Design review of a minibinder against a MarR family regulator

This site on a MarR family transcriptional regulator from Bacillales mixes two kinds of chemistry. Its helices expose leucine, methionine and other nonpolar side chains among charged ones, so a binder has to cover oily surface without burying charges unpaired. All structures and binding outcomes described here are computed rather than measured.

Target sequence: MQQLFDIFLKTGLRPFAMYSETAHLEKEFTRSDITTMLILSLRGEQPMSVLATELGAPLSSMTSIAKRLERKGIIKRKTSAQDQRVTLVMLTDEGKIKAEESMSIMENMLERVQEALSQEELEQFVKLVLKIARVFQSPDRTSTNNPSNQSVKRIKIDD

Starting binder: SERRRLAMEAFVRGFAAAVQALGPEPPPDDEEPEGPDERRRRELARILTWLTPFSTGLVAYVLAQ

In silico complex, binder last:
Amino acid sequence: MQQLFDIFLKTGLRPFAMYSETAHLEKEFTRSDITTMLILSLRGEQPMSVLATELGAPLSSMTSIAKRLERKGIIKRKTSAQDQRVTLVMLTDEGKIKAEESMSIMENMLERVQEALSQEELEQFVKLVLKIARVFQSPDRTSTNNPSNQSVKRIKIDD
Amino acid sequence: SERRRLAMEAFVRGFAAAVQALGPEPPPDDEEPEGPDERRRRELARILTWLTPFSTGLVAYVLAQ
């Protein structure tokens, strides 16, 4: 059984993660960097506090991310004219280009899946995803602490 | 198009969800070597980082019909 899991990692999931376009981005940007650029690209300039909330990060971590992106020429910061306690973050022209590159990777992945799967397969996939999502919306009815049913109290980072 | 726009919004929300789930990562570096367990965790984190937004985007794109 361990051999089958290793095969899935190397042949099914690893090619997805090793997609050459994502590797190029990851040499320069963290996932927090990429997410920040994408939020700014889609929604325009945002307060620092809003970005921190979107990332689920404390403001100190968001400040570190912003400093790194500013040093790389990706964003700039300014004080809001309407409230001097608010710092606004926006993409530079270079930042807009990088955000578009990141978005294009996701669009290319989407196109490849649409070419590989029939409409029926896509609809069935979505139906199953939603069915699974509904499982987690229901109150936990099994309060028995079953070892095979470890409630996921935190996201499993090490697996 | 409206479908594309909805998919892009879902991609962004999926990235944010991945960041919230996995936590911030250190800036990229070239440190080596890693232990086998650390390499496996990093590889799984990379998979989740991109799979999550792809999945949310695909769902949004299909549902926008």

The 65-residue binder meets the target with two helices and the loop between them. Each mutant is made from and compared with the baseline, meaning the best design so far.

Mutant 1. The replacements are A16H, P24W, P28M and R41Y. In the binder's loop, Pro28 rests on target Lys27, Glu28 and Phe29; binder Ala16 and Pro24 only graze the target, and Arg41 has no stable partner. In this model, the set appears to leave the binder much worse at binding. His16 hydrogen-bonds to the backbone of target Glu54 and Trp24 meets target Arg31, but Met28 loses the proline's contacts. Removing two prolines may loosen the loop, though no replacement is isolated.

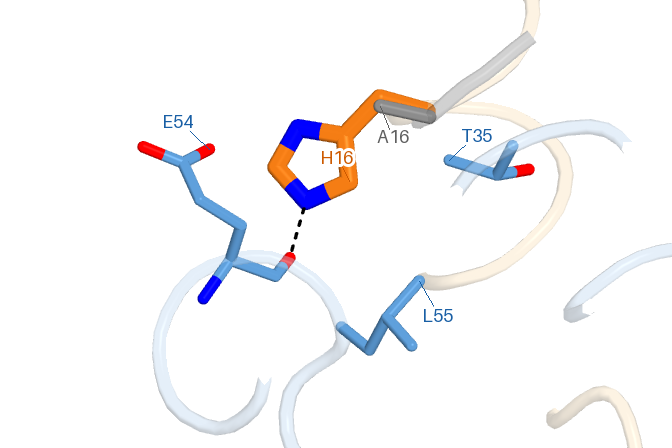
A16H beside target Thr35, Glu54 and Leu55, with the old side chain gray, the new one orange and target residues blue. The close-ups each come from a single predicted structure, whose polar contacts are dashed; the text follows the consensus of the predictions, so the two can differ.

Mutant 2. This combines M8Y, E9W, W50V and Q65H. Binder Trp50 lies against target Thr22, Leu25, Ile34 and Met106 and hydrogen-bonds to Glu26. Met8 touches target Met103 and Glu107, Glu9 pairs with target Arg43, and Gln65 is peripheral. Predicted binding is much weaker. No reliable bound arrangement emerges, so new contacts cannot be assigned; shrinking the well-connected tryptophan is one plausible cause.

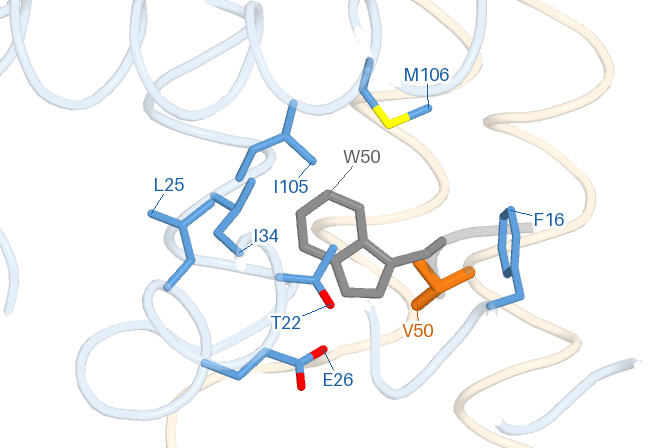
W50V, overlaid on the earlier design's pose, near target Thr22, Leu25, Glu26, Ile34 and Met106.

Mutant 3. S55L replaces a serine in the binder's second helix that has no lasting target contact. Binding is expected to increase relative to the baseline, and S55L is carried forward. The leucine only brushes target Phe125, which explains little. Its greater helix preference may steady the binder, while elsewhere Met8 gains contact with target Leu110 and Trp50 with target Arg31.

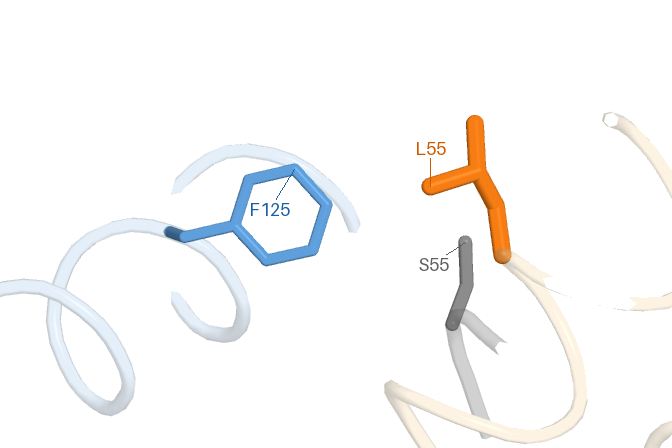
S55L beside target Phe125.

Mutant 4. V19Q, Q20Y, E25S and F54M come together. Binder Val19 touches target Arg31, Glu25 forms a salt bridge with that arginine, Gln20 lies on target Leu55 and Gly56, and Phe54 covers target Met109, Leu110 and Val113. The mutant shows poorer predicted binding. The binder shifts, with Gln19 hydrogen-bonding to target Arg31 and Ser32 and Met54 still covering the nonpolar patch. Ser25 cannot keep the salt bridge, a loss that may outweigh the new contacts.

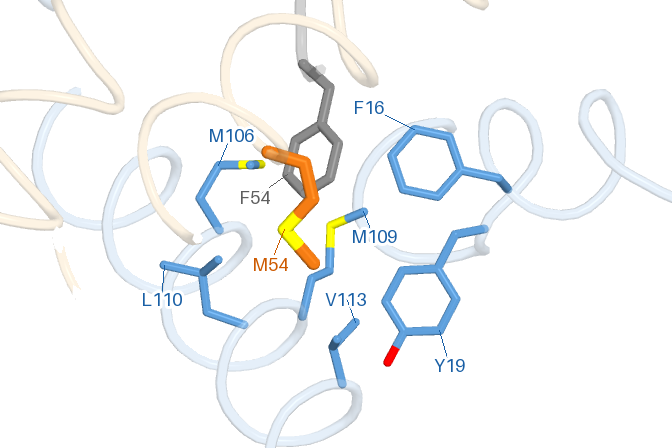
F54M among target Phe16, Met106, Met109, Leu110 and Val113.

Mutant 5. The replacements are Q20T, F54V, V59I and L63W. Binder Gln20 meets the target's Leu55 and Gly56, Phe54 sits on the patch around target Leu110, and Val59 and Leu63 share target Val126. The model suggests a much worse binder. Thr20 gains a hydrogen bond to the target backbone and Ile59 keeps its contact, but Val54 no longer reaches target Leu110 or Val113, and Trp63 disengages. Thinner nonpolar packing is the likely cost.

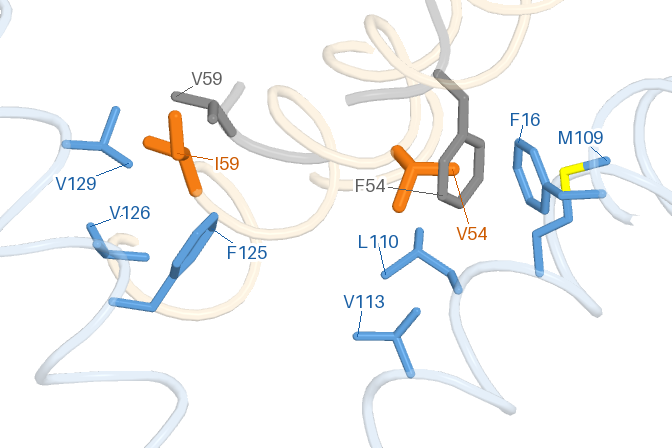
F54V and V59I with target Phe16, Met109, Leu110, Val113 and Val126.

Mutant 6. This carries R5W, F15V, V19W and Q65N. Binder Phe15 contacts target Met106 and Val19 contacts target Arg31, while Arg5 and Gln65 make little or no contact. Computed binding is much weaker. Val15 hardly reaches target Met106, and Trp19 lies against target Arg31 and Ile34. Removing bulk at one turn of the helix and adding it at the next probably spoils the fit.

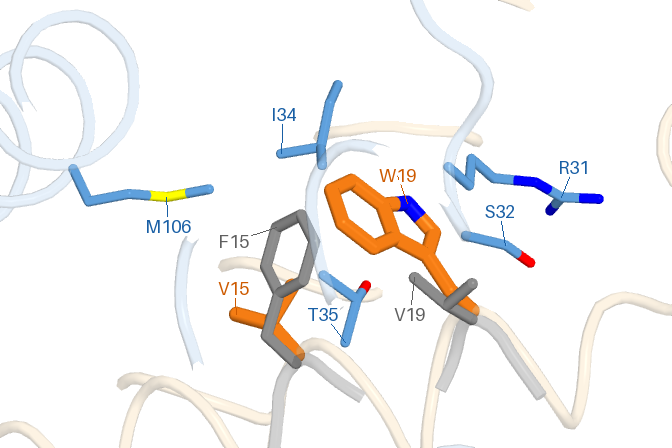
V19W and F15V with target Arg31, Ser32, Ile34, Thr35 and Met106.

Mutant 7. Q20N shortens the binder amide that rests on target Leu55 and Gly56. Binding is expected to stay about level with the baseline, which keeps Gln20. Asparagine reaches the same residues, suggesting that glutamine's extra methylene adds little.

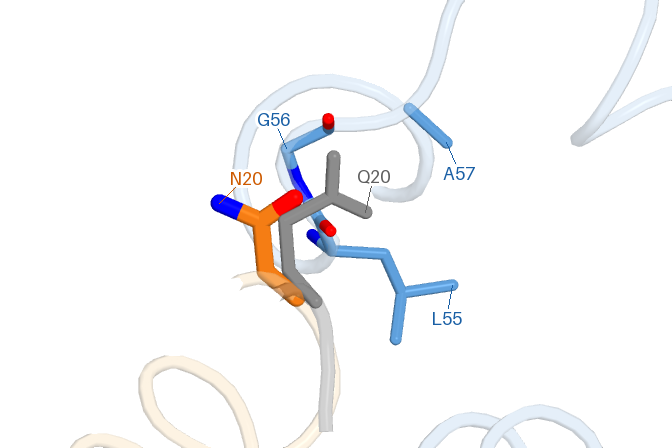
Q20N beside target Leu55, Gly56 and Ala57.

Mutant 8. The replacements are D29E, I47R, T49S and P53T. Of these binder residues, only Thr49 consistently engages the target in the baseline, hydrogen-bonding to its Arg31. The mutant shows better predicted binding, and all four replacements join the baseline. Arg47 forms a salt bridge with target Glu26, lies against Ala17 and hydrogen-bonds to the target backbone at Tyr19. The longer Glu29 reaches target Arg68 and Lys72. Ser49 loses the hydrogen bond, while Thr53 now touches target Arg31. The new charge pairs plausibly drive the gain, but this mutant cannot apportion credit.

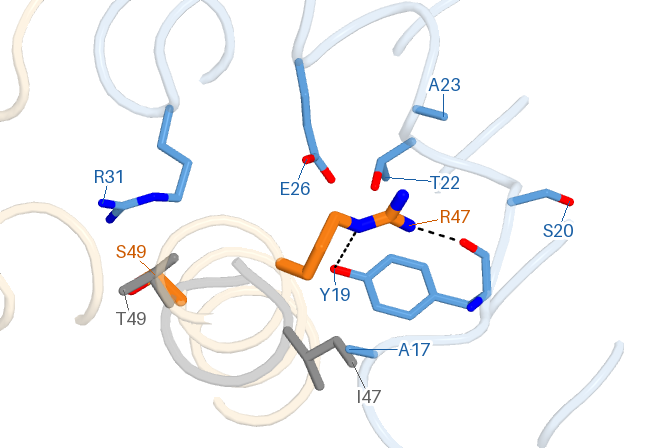
I47R and T49S with target Ala17, Tyr19, Glu26 and Arg31.

Mutant 9. V12F enlarges a first-helix binder residue seated on target Leu38 and Leu42. In this model, it appears to leave the binder worse at binding. The ring keeps target Leu38 but trades Leu42 for Met103 and Met106, and binder Pro28 loses target Lys27 and Glu28. The added bulk may nudge the binder enough to disturb distant contacts.

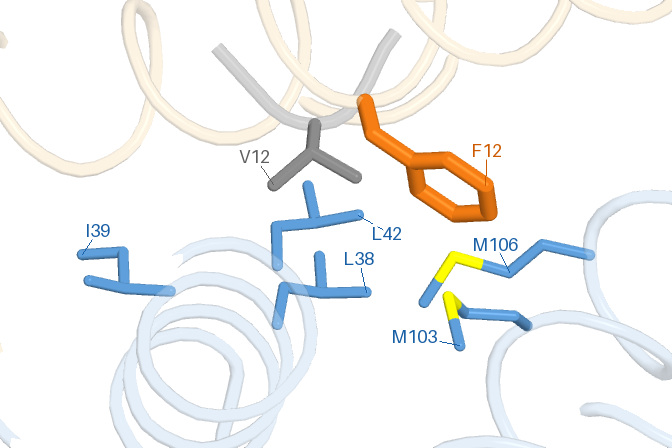
V12F among target Leu38, Leu42, Met103 and Met106.

Mutant 10. This combines R47M, S49Y, L51Y and L63V. Binder Arg47 bonds to target Glu26 and Tyr19, Ser49 skims target Arg31, Leu51 lies on target Phe16 and Tyr19, and Leu63 meets target Val126. Modelled binding is weaker. Tyr49 gains packing against target Arg31, but Met47 loses the polar links, Tyr51 has no stable partner and Val63 scarcely reaches the target. Both polar and nonpolar losses could contribute.

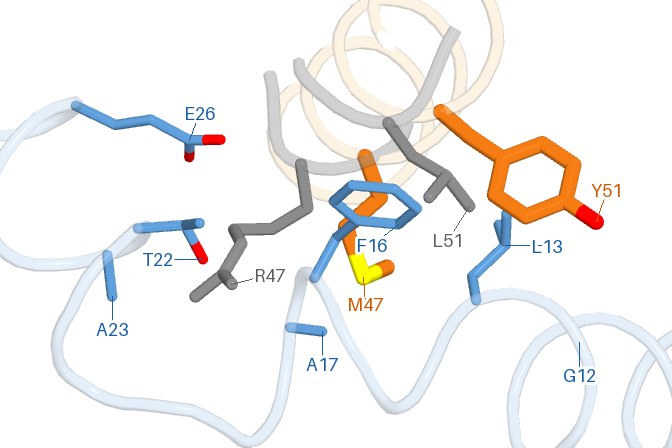
R47M and L51Y with target Leu13, Phe16, Ala17 and Glu26.

Mutant 11. Q20T, R47I, S49W and L63D alter the binder's contacts with target Leu55, Glu26, Arg31 and Val126, respectively. Binding is expected to fall far below the baseline. Thr20 hydrogen-bonds to the target backbone and Trp49 leans on target Arg31. Ile47 touches target Leu13 and Ala17 without arginine's polar bonds, and Asp63 loses contact. Giving up a salt bridge while placing a charge near a valine probably suits neither patch.

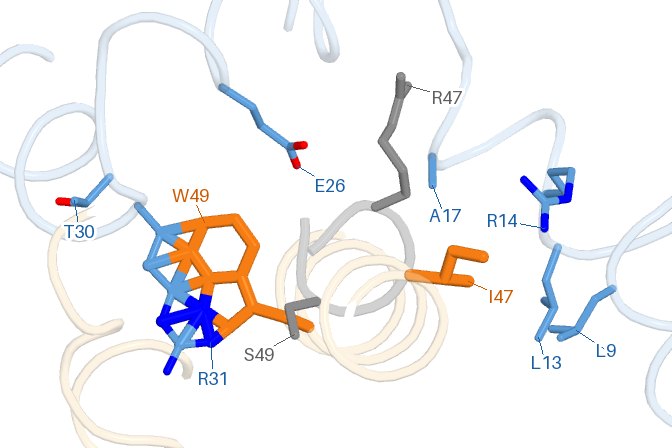
R47I and S49W with target Leu13, Ala17, Glu26 and Arg31.

Mutant 12. The replacements are E29D, W50F, L63R and Q65L. Binder Glu29 pairs with target Arg68 and Lys72, and Trp50 contacts target Thr22, Glu26, Thr30, Arg31 and Ile34. Leu63 meets target Val126, and Gln65 remains peripheral. The mutant shows poorer computed binding. Phe50 retains most of tryptophan's neighbors and Arg63 still touches target Val126, but Asp29 makes neither salt bridge. The shorter acid is a reasonable suspect, although it is not tested alone.

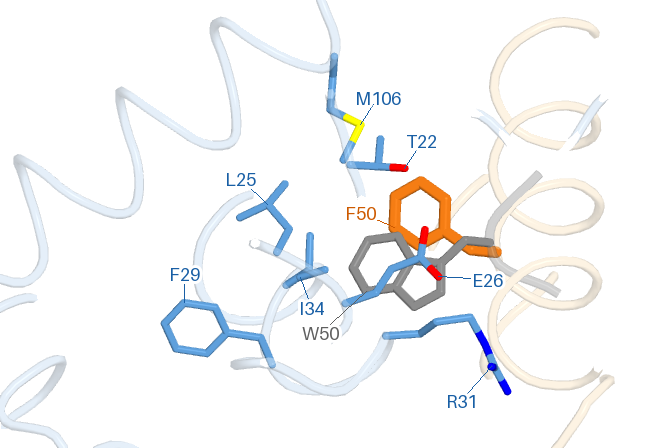
W50F among target Thr22, Glu26, Arg31, Ile34 and Met106.

Mutant 13. This carries F15I, A16T, E29I and V62Y. Binder Phe15 covers target Ile34, Thr35 and Met106, Ala16 grazes target Thr35 and Glu54, Glu29 holds its salt bridges, and Val62 meets target Leu122, Glu123 and Val126. In the model, the binder appears much worse at binding. Thr16 packs more closely and Tyr62 keeps valine's partners, but Ile15 makes only faint contact and Ile29 none that lasts. Binder Arg47 also loses target Tyr19, so the damage may be spread over several sites.

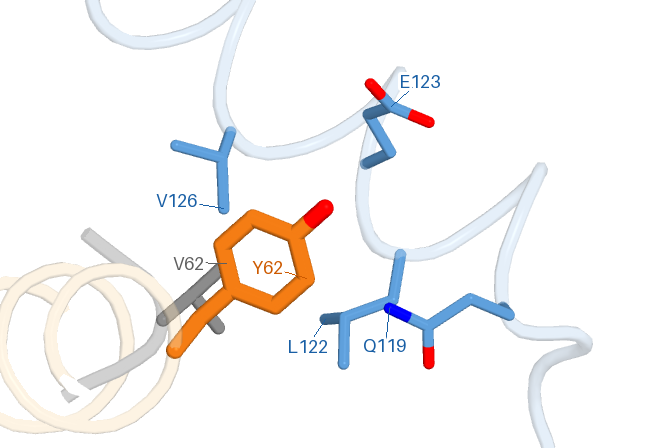
V62Y beside target Gln119, Leu122, Glu123 and Val126.

Mutant 14. Q20A removes the binder amide lying on target Leu55 and Gly56. Predicted binding is about the same, and the baseline stands. Alanine still touches target Leu55. Taken with Q20N, this suggests that the amide is dispensable.

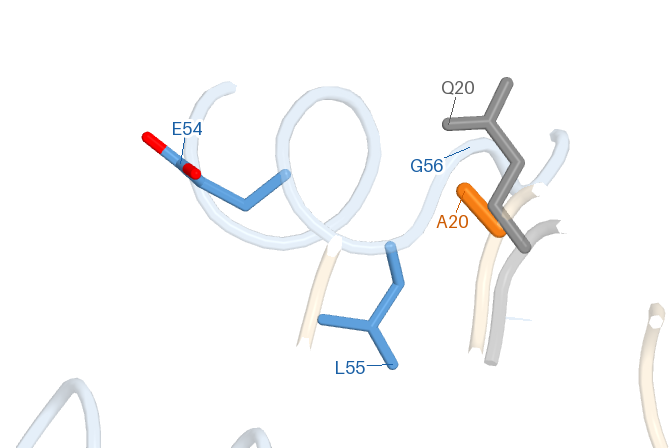
Q20A beside target Glu54, Leu55 and Gly56.

Mutant 15. E9L replaces a binder glutamate that, in the baseline, only brushes target Leu42. Binding is expected to remain roughly level, and Glu9 stays. Leu9 settles against target Leu42 and Arg43, while binder Glu29 loses its bridge to target Arg68. These changes may cancel, or both may matter little.

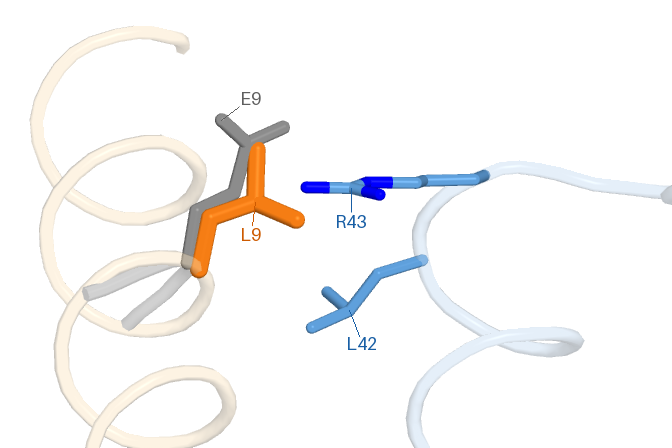
E9L beside target Leu42 and Arg43.

Mutant 16. R47F puts an aromatic ring in place of the binder arginine that engages target Ala17, Tyr19 and Glu26. The mutant shows poorer predicted binding. Phe47 rests on target Leu13 instead, and binder Leu48 and Leu51 lose contact with target Leu13 and Phe16, respectively. This single replacement supports the inference that arginine's charge and hydrogen bonding offer more here than nonpolar bulk.

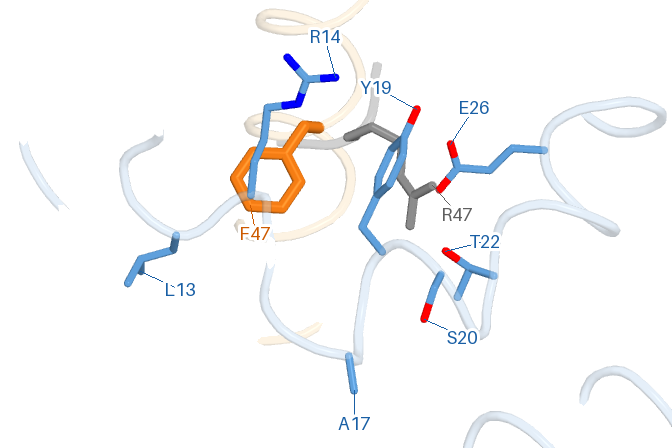
R47F with target Leu13, Ala17, Tyr19 and Glu26.

Mutant 17. V19W enlarges the binder valine seated against target Arg31 and Ser32. In this model, it appears to leave the binder much worse at binding. Trp19 only skims target Ser32 and Leu55, and binder Glu29 and Arg47 each lose some contacts. The indole probably fits poorly enough to unsettle the wider interface, and it may also have contributed in mutant 6.

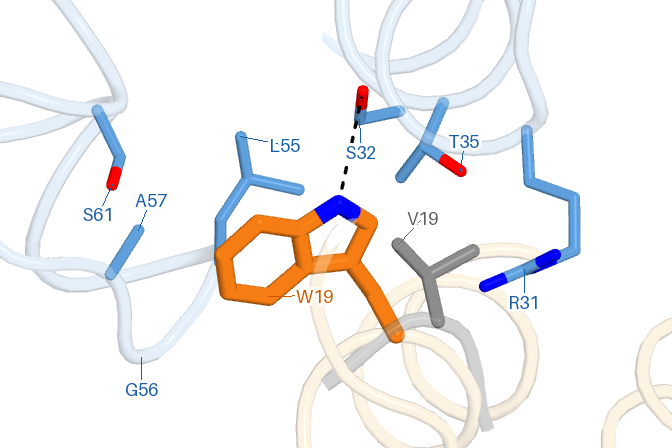
V19W near target Arg31, Ser32, Thr35 and Leu55.

The best design overall is mutant 8, which carries S55L together with D29E, I47R, T49S and P53T. It is predicted to bind far better than the starting binder, and its interface is modelled with confidence.

Final binder: SERRRLAMEAFVRGFAAAVQALGPEPPPEDEEPEGPDERRRRELARRLSWLTTFLTGLVAYVLAQ

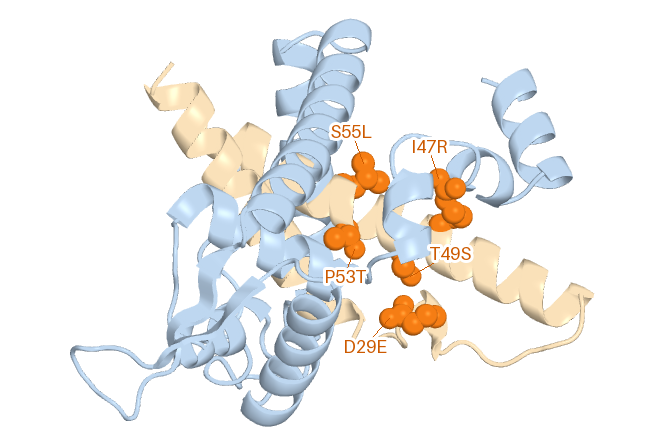
The final complex, with the target pale blue, the binder pale orange and side chains that differ from the start as orange spheres.

The predictions favor a nonpolar binder face supported by long, complementary charged side chains. Binder Phe11, Phe15, Phe54 and Leu58 cover the target helix from Met106 to Val113. Leu48 and Leu51 meet target Phe16, Val59, Val62 and Leu63 gather around target Val126, and Trp50 lies between target Thr22 and Ile34. Large rings at binder positions 15, 50 and 54 look worth keeping, although that evidence comes from combined replacements. Leucine is favored over serine at binder position 55 despite little direct contact.

Among the charges, arginine at binder position 47, facing target Glu26 and the Tyr19 backbone, has the clearest support. Binder Glu25 against target Arg31, and Glu29 against target Arg68 and Lys72, also appear useful, but neither is tested alone. Binder position 20 tolerates asparagine or alanine, and position 9 leucine, without predicted gain. The predictions favor compact valines at binder positions 12 and 19, and argue against bulky aromatics there or a nonpolar residue in place of Arg47.